The target was a TfoX C-terminal domain-containing protein from a Myxococcaceae bacterium.

Target sequence: MTARRPDARTRALAERRPGDPTPLGEVVNFGPVTLPEFAAIGITTVDQIERLGAEEVCRRYVERFPERLNVNAVVGVVATLEGVPWTRVSAGGRARARRIVADLKGLFGRP

Starting minibinder sequence: SRKLTPKERKKLRKRFNKVLGELEKELKKIDKIKDKKEKKEKAEALLEKLQKFLEDSPVTMDIVAEFSGRIFDLFDRIEELIEENS

Folding the sequences together gives this model.
């Protein structure tokens, strides 16, 4: 029996130990567009996301890049904390992401 | 940020509308199944179809943002069906 093998970056995230300073470029959910943006706000490793939490990471990200205020950018951060690709994030993670987007819209979406 | 050409956007939008529409129709059929085991198994298969479509697609921020409501509604509804019939 053969299921499709997860790619290397999906495996790297799934096999990572909590607290490891794994570079974001080595795991799934971040790519050539978002990696420089997270680096610009000082976030280059997964353990930084673990320490700060999804809410604070997303607040800093949207503060710097307001055009990123959407559920997909936030769900990528939440899924990374769950150790999975965004397409596999839990129902709880999707609810968390929607709440974060709503909170950030309240903070940054009105003058 | 990366932008699609108008042709690329139109092609991807058509593909997303078609596939998501098919999944939504399948979901409605699954919701009518009375046998709990069959309903759960079909919902699990539908979840995998959605996940594979998204993982195989050339996903861009523009396209995903346009369809995100439908995508997450599908995830939520399918997973609710799985839980209800577990």
């Amino acid at each position: 029996m053969t299921a499709r093998r997860p790619d290397a970056r999906t495996r790297a995230l799934a096999e990572r130990r909590p607290g490891d300073p794994t570079p974001l470029g080595e795991v799934v959910n971040f790519g050539p567009v978002t990696l420089p943006e997270f680096a610009a706000i000082g976030i280059t490793t997964v353990d930084q996301i673990e320490r700060l939490g999804a809410e604070e990471v997303c607040r800093r990200y949207v503060e710097r890049f307001p055009e990123r205020l959407n559920v997909n950018a936030v769900v990528g951060v939440v899924a990374t904390l769950e150790g999975v690709p965004w397409t596999r994030v839990s129902a709880g993670g999707r609810a968390r992401a929607r709440r974060i987007v709503a909170d950030l819209k309240g903070l940054f979406g009105r003058p | 940020s990366r932008k699609l050409t108008p042709k690329e956007r139109k092609k991807l939008r058509k593909r997303f509308n078609k596939v998501l529409g098919e999944l939504e129709k399948e979901l409605k059929k699954i919701d009518k199944i009375k046998d709990k085991k069959e309903k759960k198994e079909k919902a699990e298969a539908l979840l995998e179809k959605l996940q594979k479509f998204l993982e195989d697609s050339p996903v861009t921020m523009d396209i995903v943002a346009e369809f995100s409501g439908r995508i997450f509604d599908l995830f939520d509804r399918i997973e609710e069906l799985i839980e209800e019939n577990s």

All structures and binding effects described here were computed, and would need to be confirmed by experiment.

The first candidate carried M61P, in helix 3 of the binder, where methionine only grazed target R68 and N72. The substitution was worth a look, because it improved predicted binding, and it was carried forward. Proline rested against target V33, suggesting that a compact ring suited this surface better than a long, flexible chain.

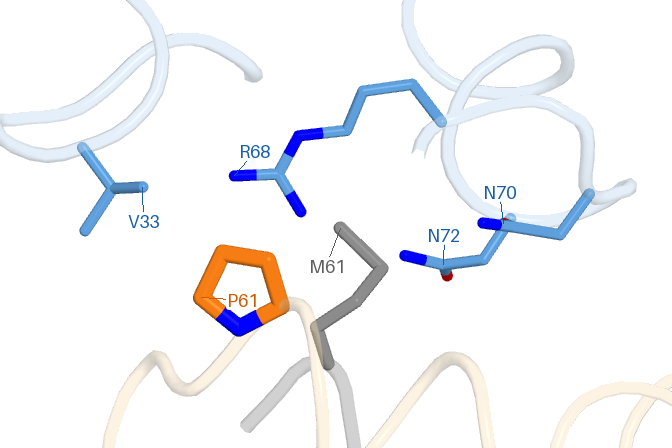
M61P beside target V33, R68, N70 and N72, with the old side chain in gray, the new one in orange and target residues in blue. These views use one predicted model apiece and draw its polar contacts as dashes; a bond that most other predictions lack is treated as absent in the text.

P61Y replaced that proline, and its contact with target V33, with a large aromatic side chain. With P61Y, predicted binding held about steady, and proline stayed. Tyrosine lay against target T34, R68 and A73, so a different set of packing contacts apparently served about as well.

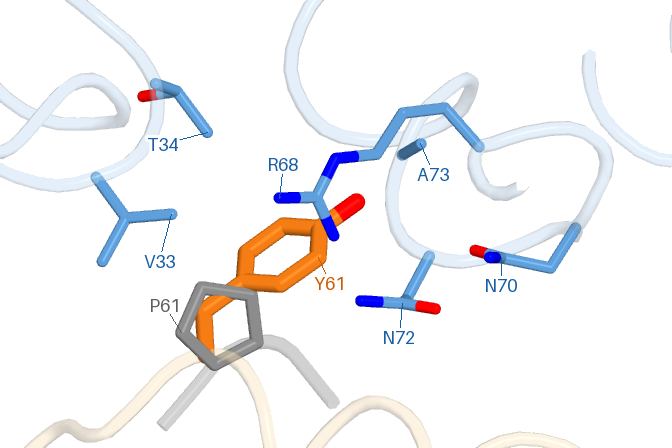
P61Y near target V33, T34, R68 and A73.

E55Y altered binder helix 2, where glutamate packed against and hydrogen-bonded to target T87 and formed a salt bridge with neighbouring R88. The substitution left the design a far weaker predicted binder than the best design so far. No reliable bound arrangement emerged. Either the loss of charge or the bulk of the ring could have disturbed the fit to this target loop.

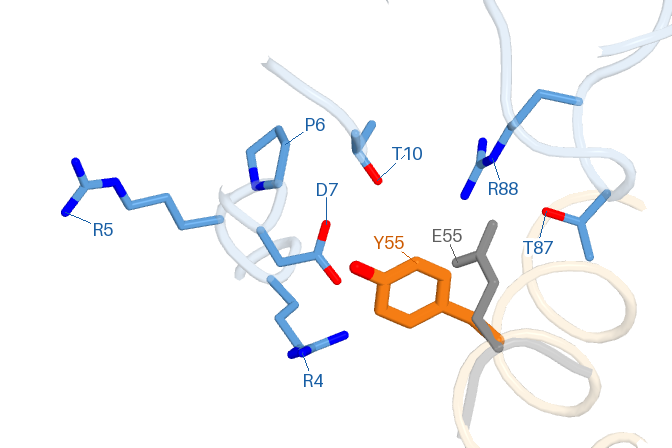
E55Y laid onto the earlier design's pose, near target R4, T87 and R88.

D76W put tryptophan into binder helix 3, replacing an aspartate that formed salt bridges with target R94 and R98. Following D76W, the target was expected to be bound far more weakly than by the best design so far. The binder could not be placed with confidence. A small acid probably complemented these arginines much better than a large neutral ring, although charge and size changed together.

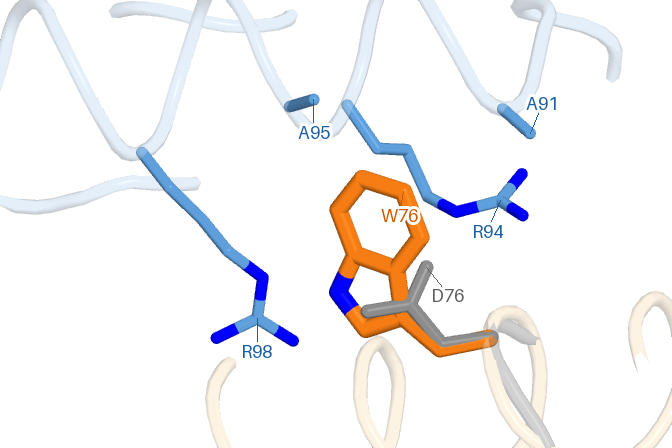
D76W laid onto the earlier design's pose, near target A91, R94, A95 and R98.

E55R reversed the charge of the binder glutamate that engaged target T87 and R88. The substitution merited attention because it severely impaired predicted binding. The complex was too uncertain to yield contacts, but repulsion between the new arginine and target R88 was a plausible contributor.

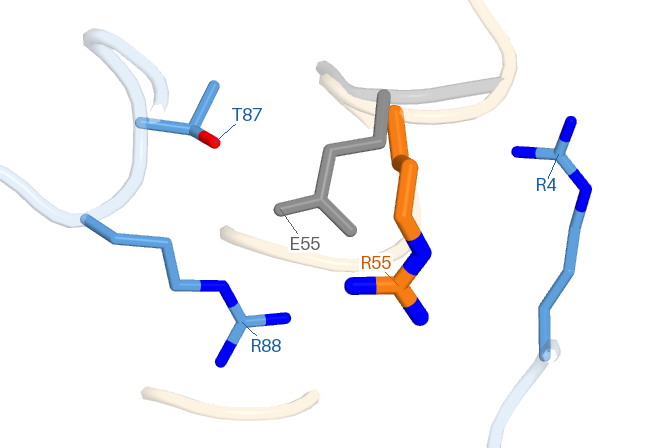
E55R superimposed on the earlier design's pose, with target R4, T87 and R88.

E55N offered target T87 and R88 a shorter, neutral amide in place of the same glutamate. With E55N, computed binding weakened sharply. No dependable pose was found. Since asparagine is smaller than glutamate, excess bulk could not explain every loss at this position, which pointed to charge or reach.

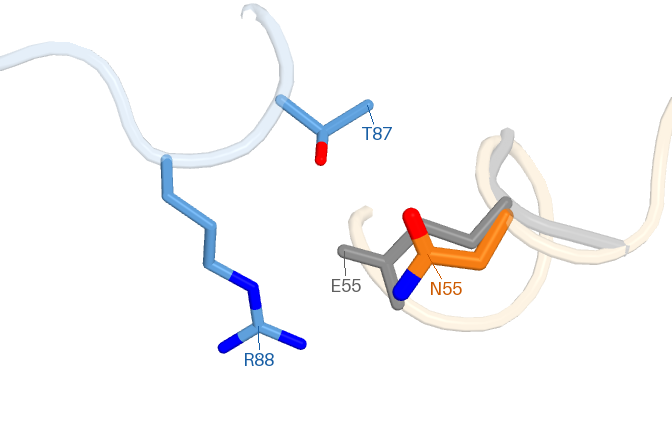
E55N superimposed on the earlier design's pose, with target T87 and R88.

E55Q removed the charge but preserved the length with which glutamate reached target T87 and R88. It left the design a much weaker binder in the prediction, with no trustworthy placement on the target. Glutamine has nearly the shape of glutamate and can still form hydrogen bonds, so the simplest reading of all these variants was that binder position 55 needed its negative charge. E55 was retained.

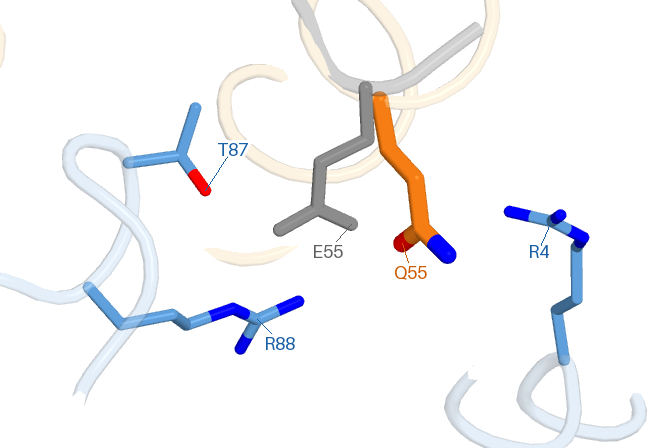
E55Q laid onto the earlier design's pose, near target R4, T87 and R88.

S68K lengthened a residue in binder helix 3 that lightly brushed target V71 and N72. Following S68K, modelled binding fell far below that of the best design so far. The bound geometry was uncertain. Lysine may have been too long for the space, or unwelcome on an arginine-rich surface; sparse contacts need not mean that there is room to grow.

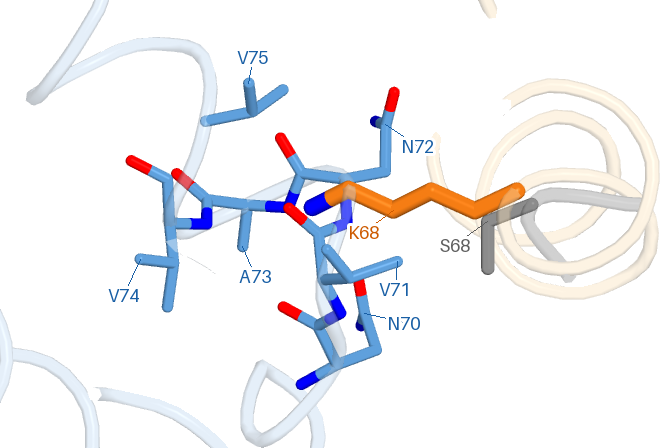
S68K laid onto the earlier design's pose, beside target N70 through V75.

F72D exchanged an aromatic ring in binder helix 3 for a small acid. The phenylalanine had packed against target V71, N72, V75, W86 and R94. The substitution deserved notice because it improved predicted binding, and it joined M61P in the best design so far.

Aspartate kept the contact with target V71 and formed salt bridges with R94 and R98. Elsewhere, binder P61 gained packing against target T34, binder D62 paired with target R68, and binder S68 hydrogen-bonded to target N70. In exchange, binder D73 lost its salt bridge to target R98, and binder D76 and E79 lost theirs to target R94. A well-placed charge, together with an adjusted fit along the helix, appeared to outweigh the hydrophobic contact given up.

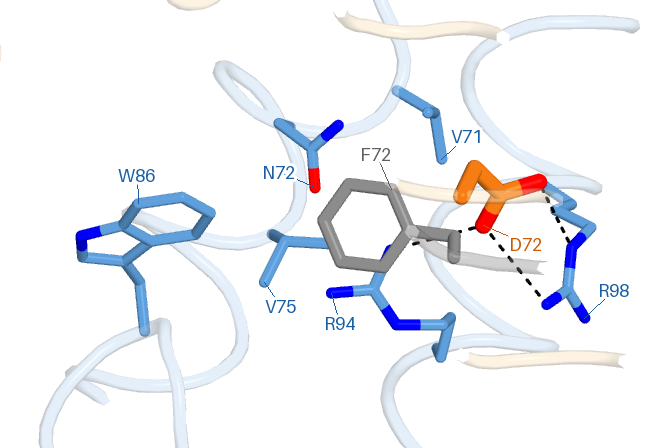
F72D among target V71, N72, V75, W86, R94 and R98.

E55R was then tried on this new background, in which the glutamate still held target T87 and R88. With E55R, predicted binding again weakened greatly, and no credible pose emerged. The new salt bridges on binder helix 3 evidently could not compensate for a charge reversal on helix 2.

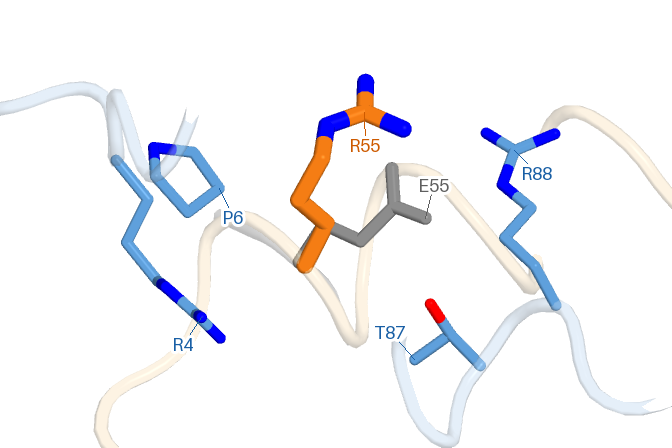
E55R superimposed on the earlier design's pose, with target R4, P6, T87 and R88.

F75Q placed a polar amide in binder helix 3, where phenylalanine lay against target R94. It left the design a far poorer predicted binder than the best design so far. The new contacts could not be established. An aromatic face can support both the aliphatic stem and the charged head of an arginine, and flexible glutamine probably offered no equivalent.

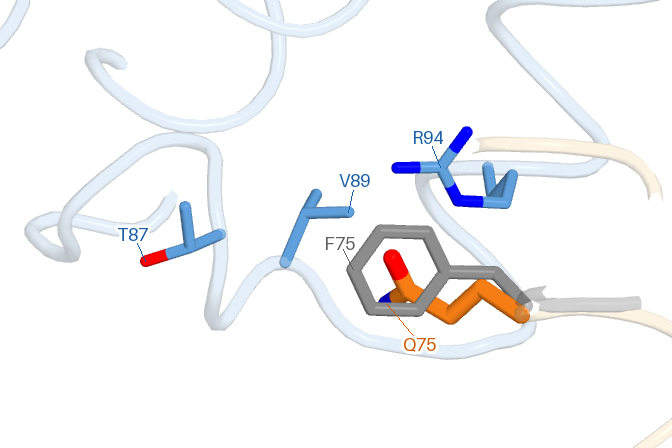
F75Q laid onto the earlier design's pose, near target T87, V89 and R94.

P61A trimmed the binder proline, which by now touched target V33, T34 and R68. Following P61A, the target was predicted to be bound less well than by the best design so far. Alanine retained only the contact with target V33, and binder S1 lost its packing against target P32. A methyl group seemed to cover too little of the patch.

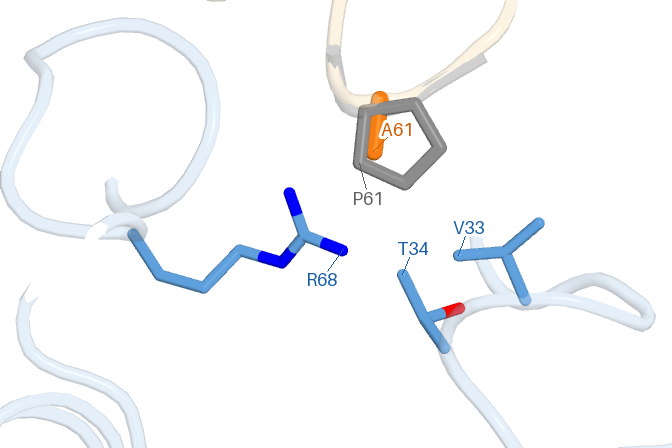
P61A beside target V33, T34 and R68.

P61S substituted a small polar residue for the same proline against target V33, T34 and R68. It was instructive because it greatly impaired computed binding, and proline remained. Serine scarcely reached target V33, and the salt bridge from binder D62 to target R68 disappeared. Taken together, the variants suggested that this position rewarded effective packing, which proline and tyrosine supplied, alanine supplied in part, and serine and methionine largely lacked.

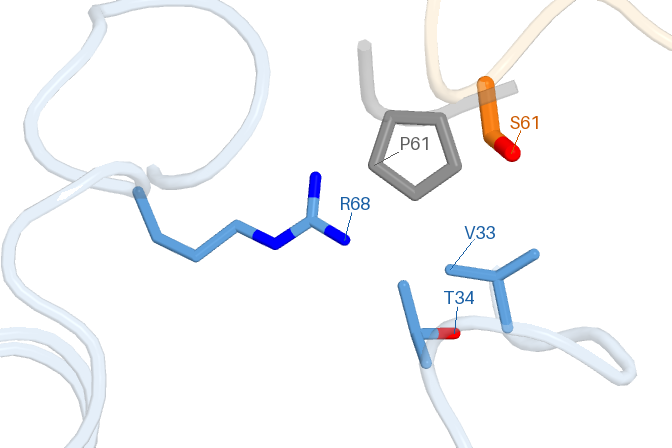
P61S beside target V33, T34 and R68.

E79N shortened and neutralized a residue toward the end of binder helix 3 that rested on target A91. The substitution left the design a stronger predicted binder and was kept alongside M61P and F72D. Asparagine also rested on target A91, so the local contact did not explain the gain. Binder D73, however, recovered its salt bridge with target R98. Removing an acid that no longer had a charged partner may have let nearby charges pair more favorably.

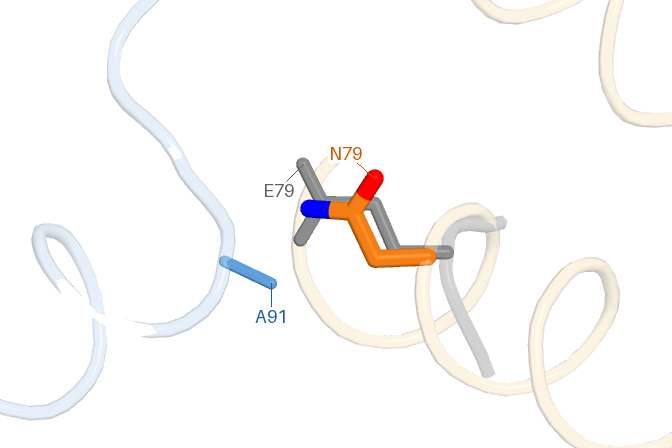
E79N beside target A91.

S1N changed the binder's N-terminal loop, where serine made only glancing contact with target P32 and V33. With S1N, predicted binding stayed about level, and the substitution was not adopted. Asparagine packed against target P32, while binder V64 lost its packing against target N72, changes that may have been minor or may have offset each other.

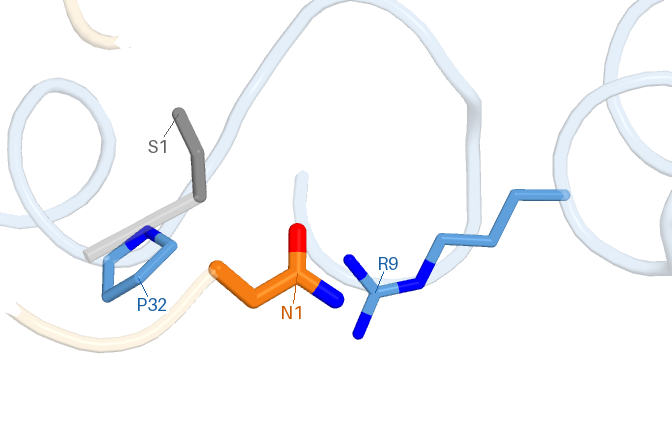
S1N near target R9 and P32.

S1Q put a longer amide in place of that serine at the edge of target P32 and V33. Following S1Q, the target was expected to be bound about as well as by the best design so far, and serine stayed. Glutamine formed a hydrogen bond with target R9. At a chain end that was probably mobile and exposed, such a bond may have offered little advantage over one to water.

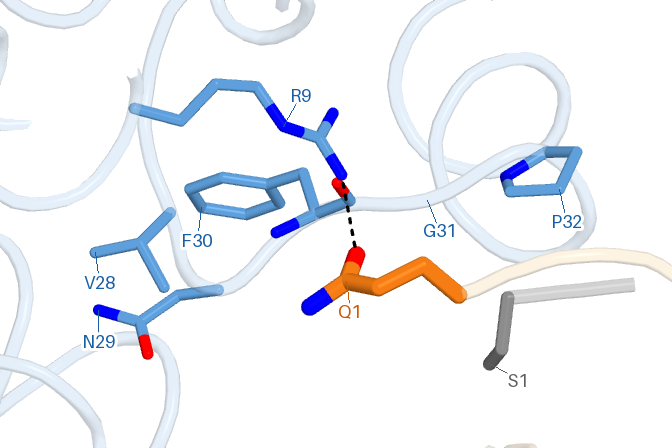
S1Q near target R9 and V28 through P32.

Q51H altered binder helix 2, where glutamine hydrogen-bonded to the backbone of target T87 and both hydrogen-bonded to and packed against target R88. The substitution was worth noting because it sharply reduced predicted binding. No bound arrangement could be trusted. Histidine can donate and accept hydrogen bonds, but its rigid ring probably could not reproduce the reach and geometry of the amide.

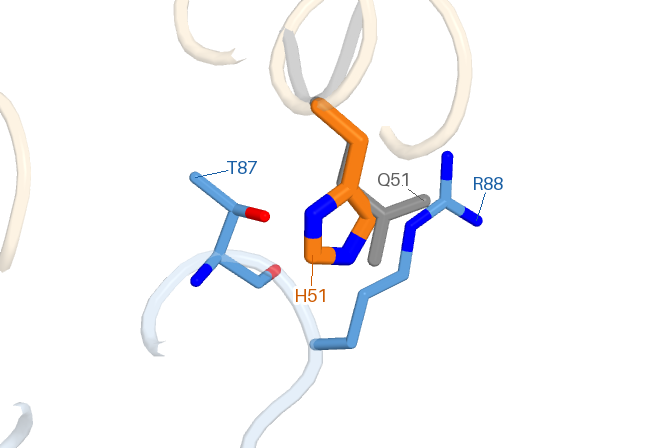
Q51H superimposed on the earlier design's pose, with target T87 and R88.

D72N neutralized, with little change of shape, the binder aspartate that packed against target V71 and R98 and formed salt bridges with R94 and R98. With D72N, modelled binding weakened relative to the best design so far. Asparagine still touched target V71, hydrogen-bonded to target N72 and R94, and made a backbone hydrogen bond with target R98. Binder V64 gained a backbone hydrogen bond with target N72 as binder S68 lost one. Also lost were the salt bridge from binder D56 to target R4 and the packing of binder P61 against target R68. Neutral hydrogen bonds seemed to replace the charge pairing only in part.

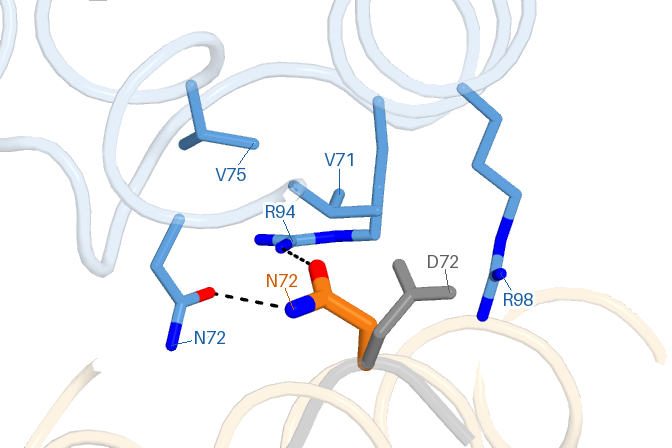
D72N among target V71, N72, V75, R94 and R98.

D72F restored the original phenylalanine in place of the aspartate paired with target R94 and R98. It left the design a far weaker predicted binder than the best design so far. The ring packed against target V71, V75 and W86, and binder D76 regained its salt bridge with target R94, but binder S68 lost its hydrogen bond and packing with target N70 and its backbone hydrogen bond with target N72. The order of aspartate, then asparagine, then phenylalanine suggested that both charge and small size mattered, the latter perhaps by letting binder S68 settle against the target.

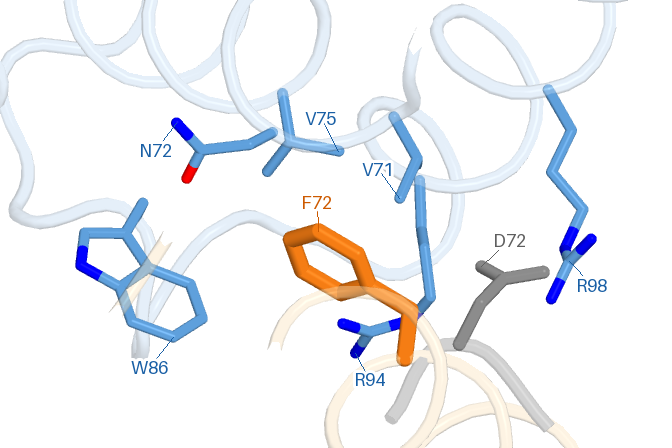
D72F among target V71, N72, V75, W86, R94 and R98.

The best design overall was M61P+F72D+E79N. It was predicted to bind far better than the starting design, and its interface was modelled with confidence.

Final sequence: SRKLTPKERKKLRKRFNKVLGELEKELKKIDKIKDKKEKKEKAEALLEKLQKFLEDSPVTPDIVAEFSGRIDDLFDRINELIEENS

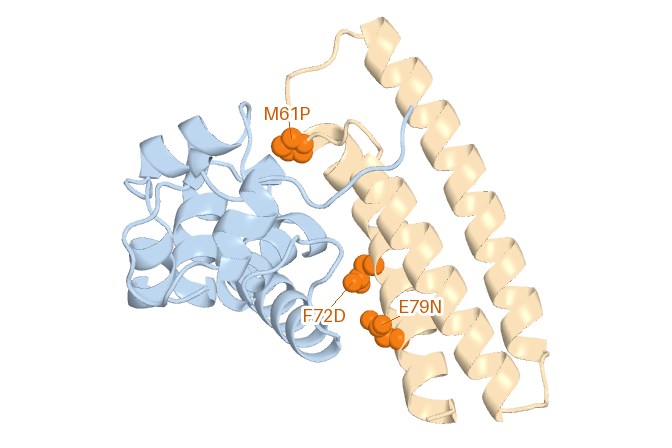
The whole final complex, with the target in pale blue, the binder in pale orange and the side chains of M61P+F72D+E79N as orange spheres.

The predictions favored a binder that met this target's arginines with precisely placed acids. On binder helix 2, that meant glutamate at position 55 and glutamine at 51, together holding target T87 and R88. On helix 3, it meant aspartate at 72, between target R94 and R98, and aspartate at 76, beside R98. Binder E48, D56, D62 and D73 added salt bridges to target R88, R4, R68 and R98 respectively, and binder L54 and V64 packed against target W86, though none of these positions was varied. Acid was not preferred everywhere, since asparagine did better than glutamate at binder position 79, opposite target A91.

Around those charges, the predictions favored a side chain that packed well at binder position 61, such as proline against target V33, T34 and R68, a small serine at 68 beside target N70 and N72, and phenylalanine at 75 against target T87 and R94. The binder's N-terminus was indifferent to the amides tried. The changes they disfavored were loss of the negative charge at 55 or 72, a bulky aromatic at 72 or 76, lysine at 68, histidine at 51, glutamine at 75, and trimming position 61 to alanine or serine.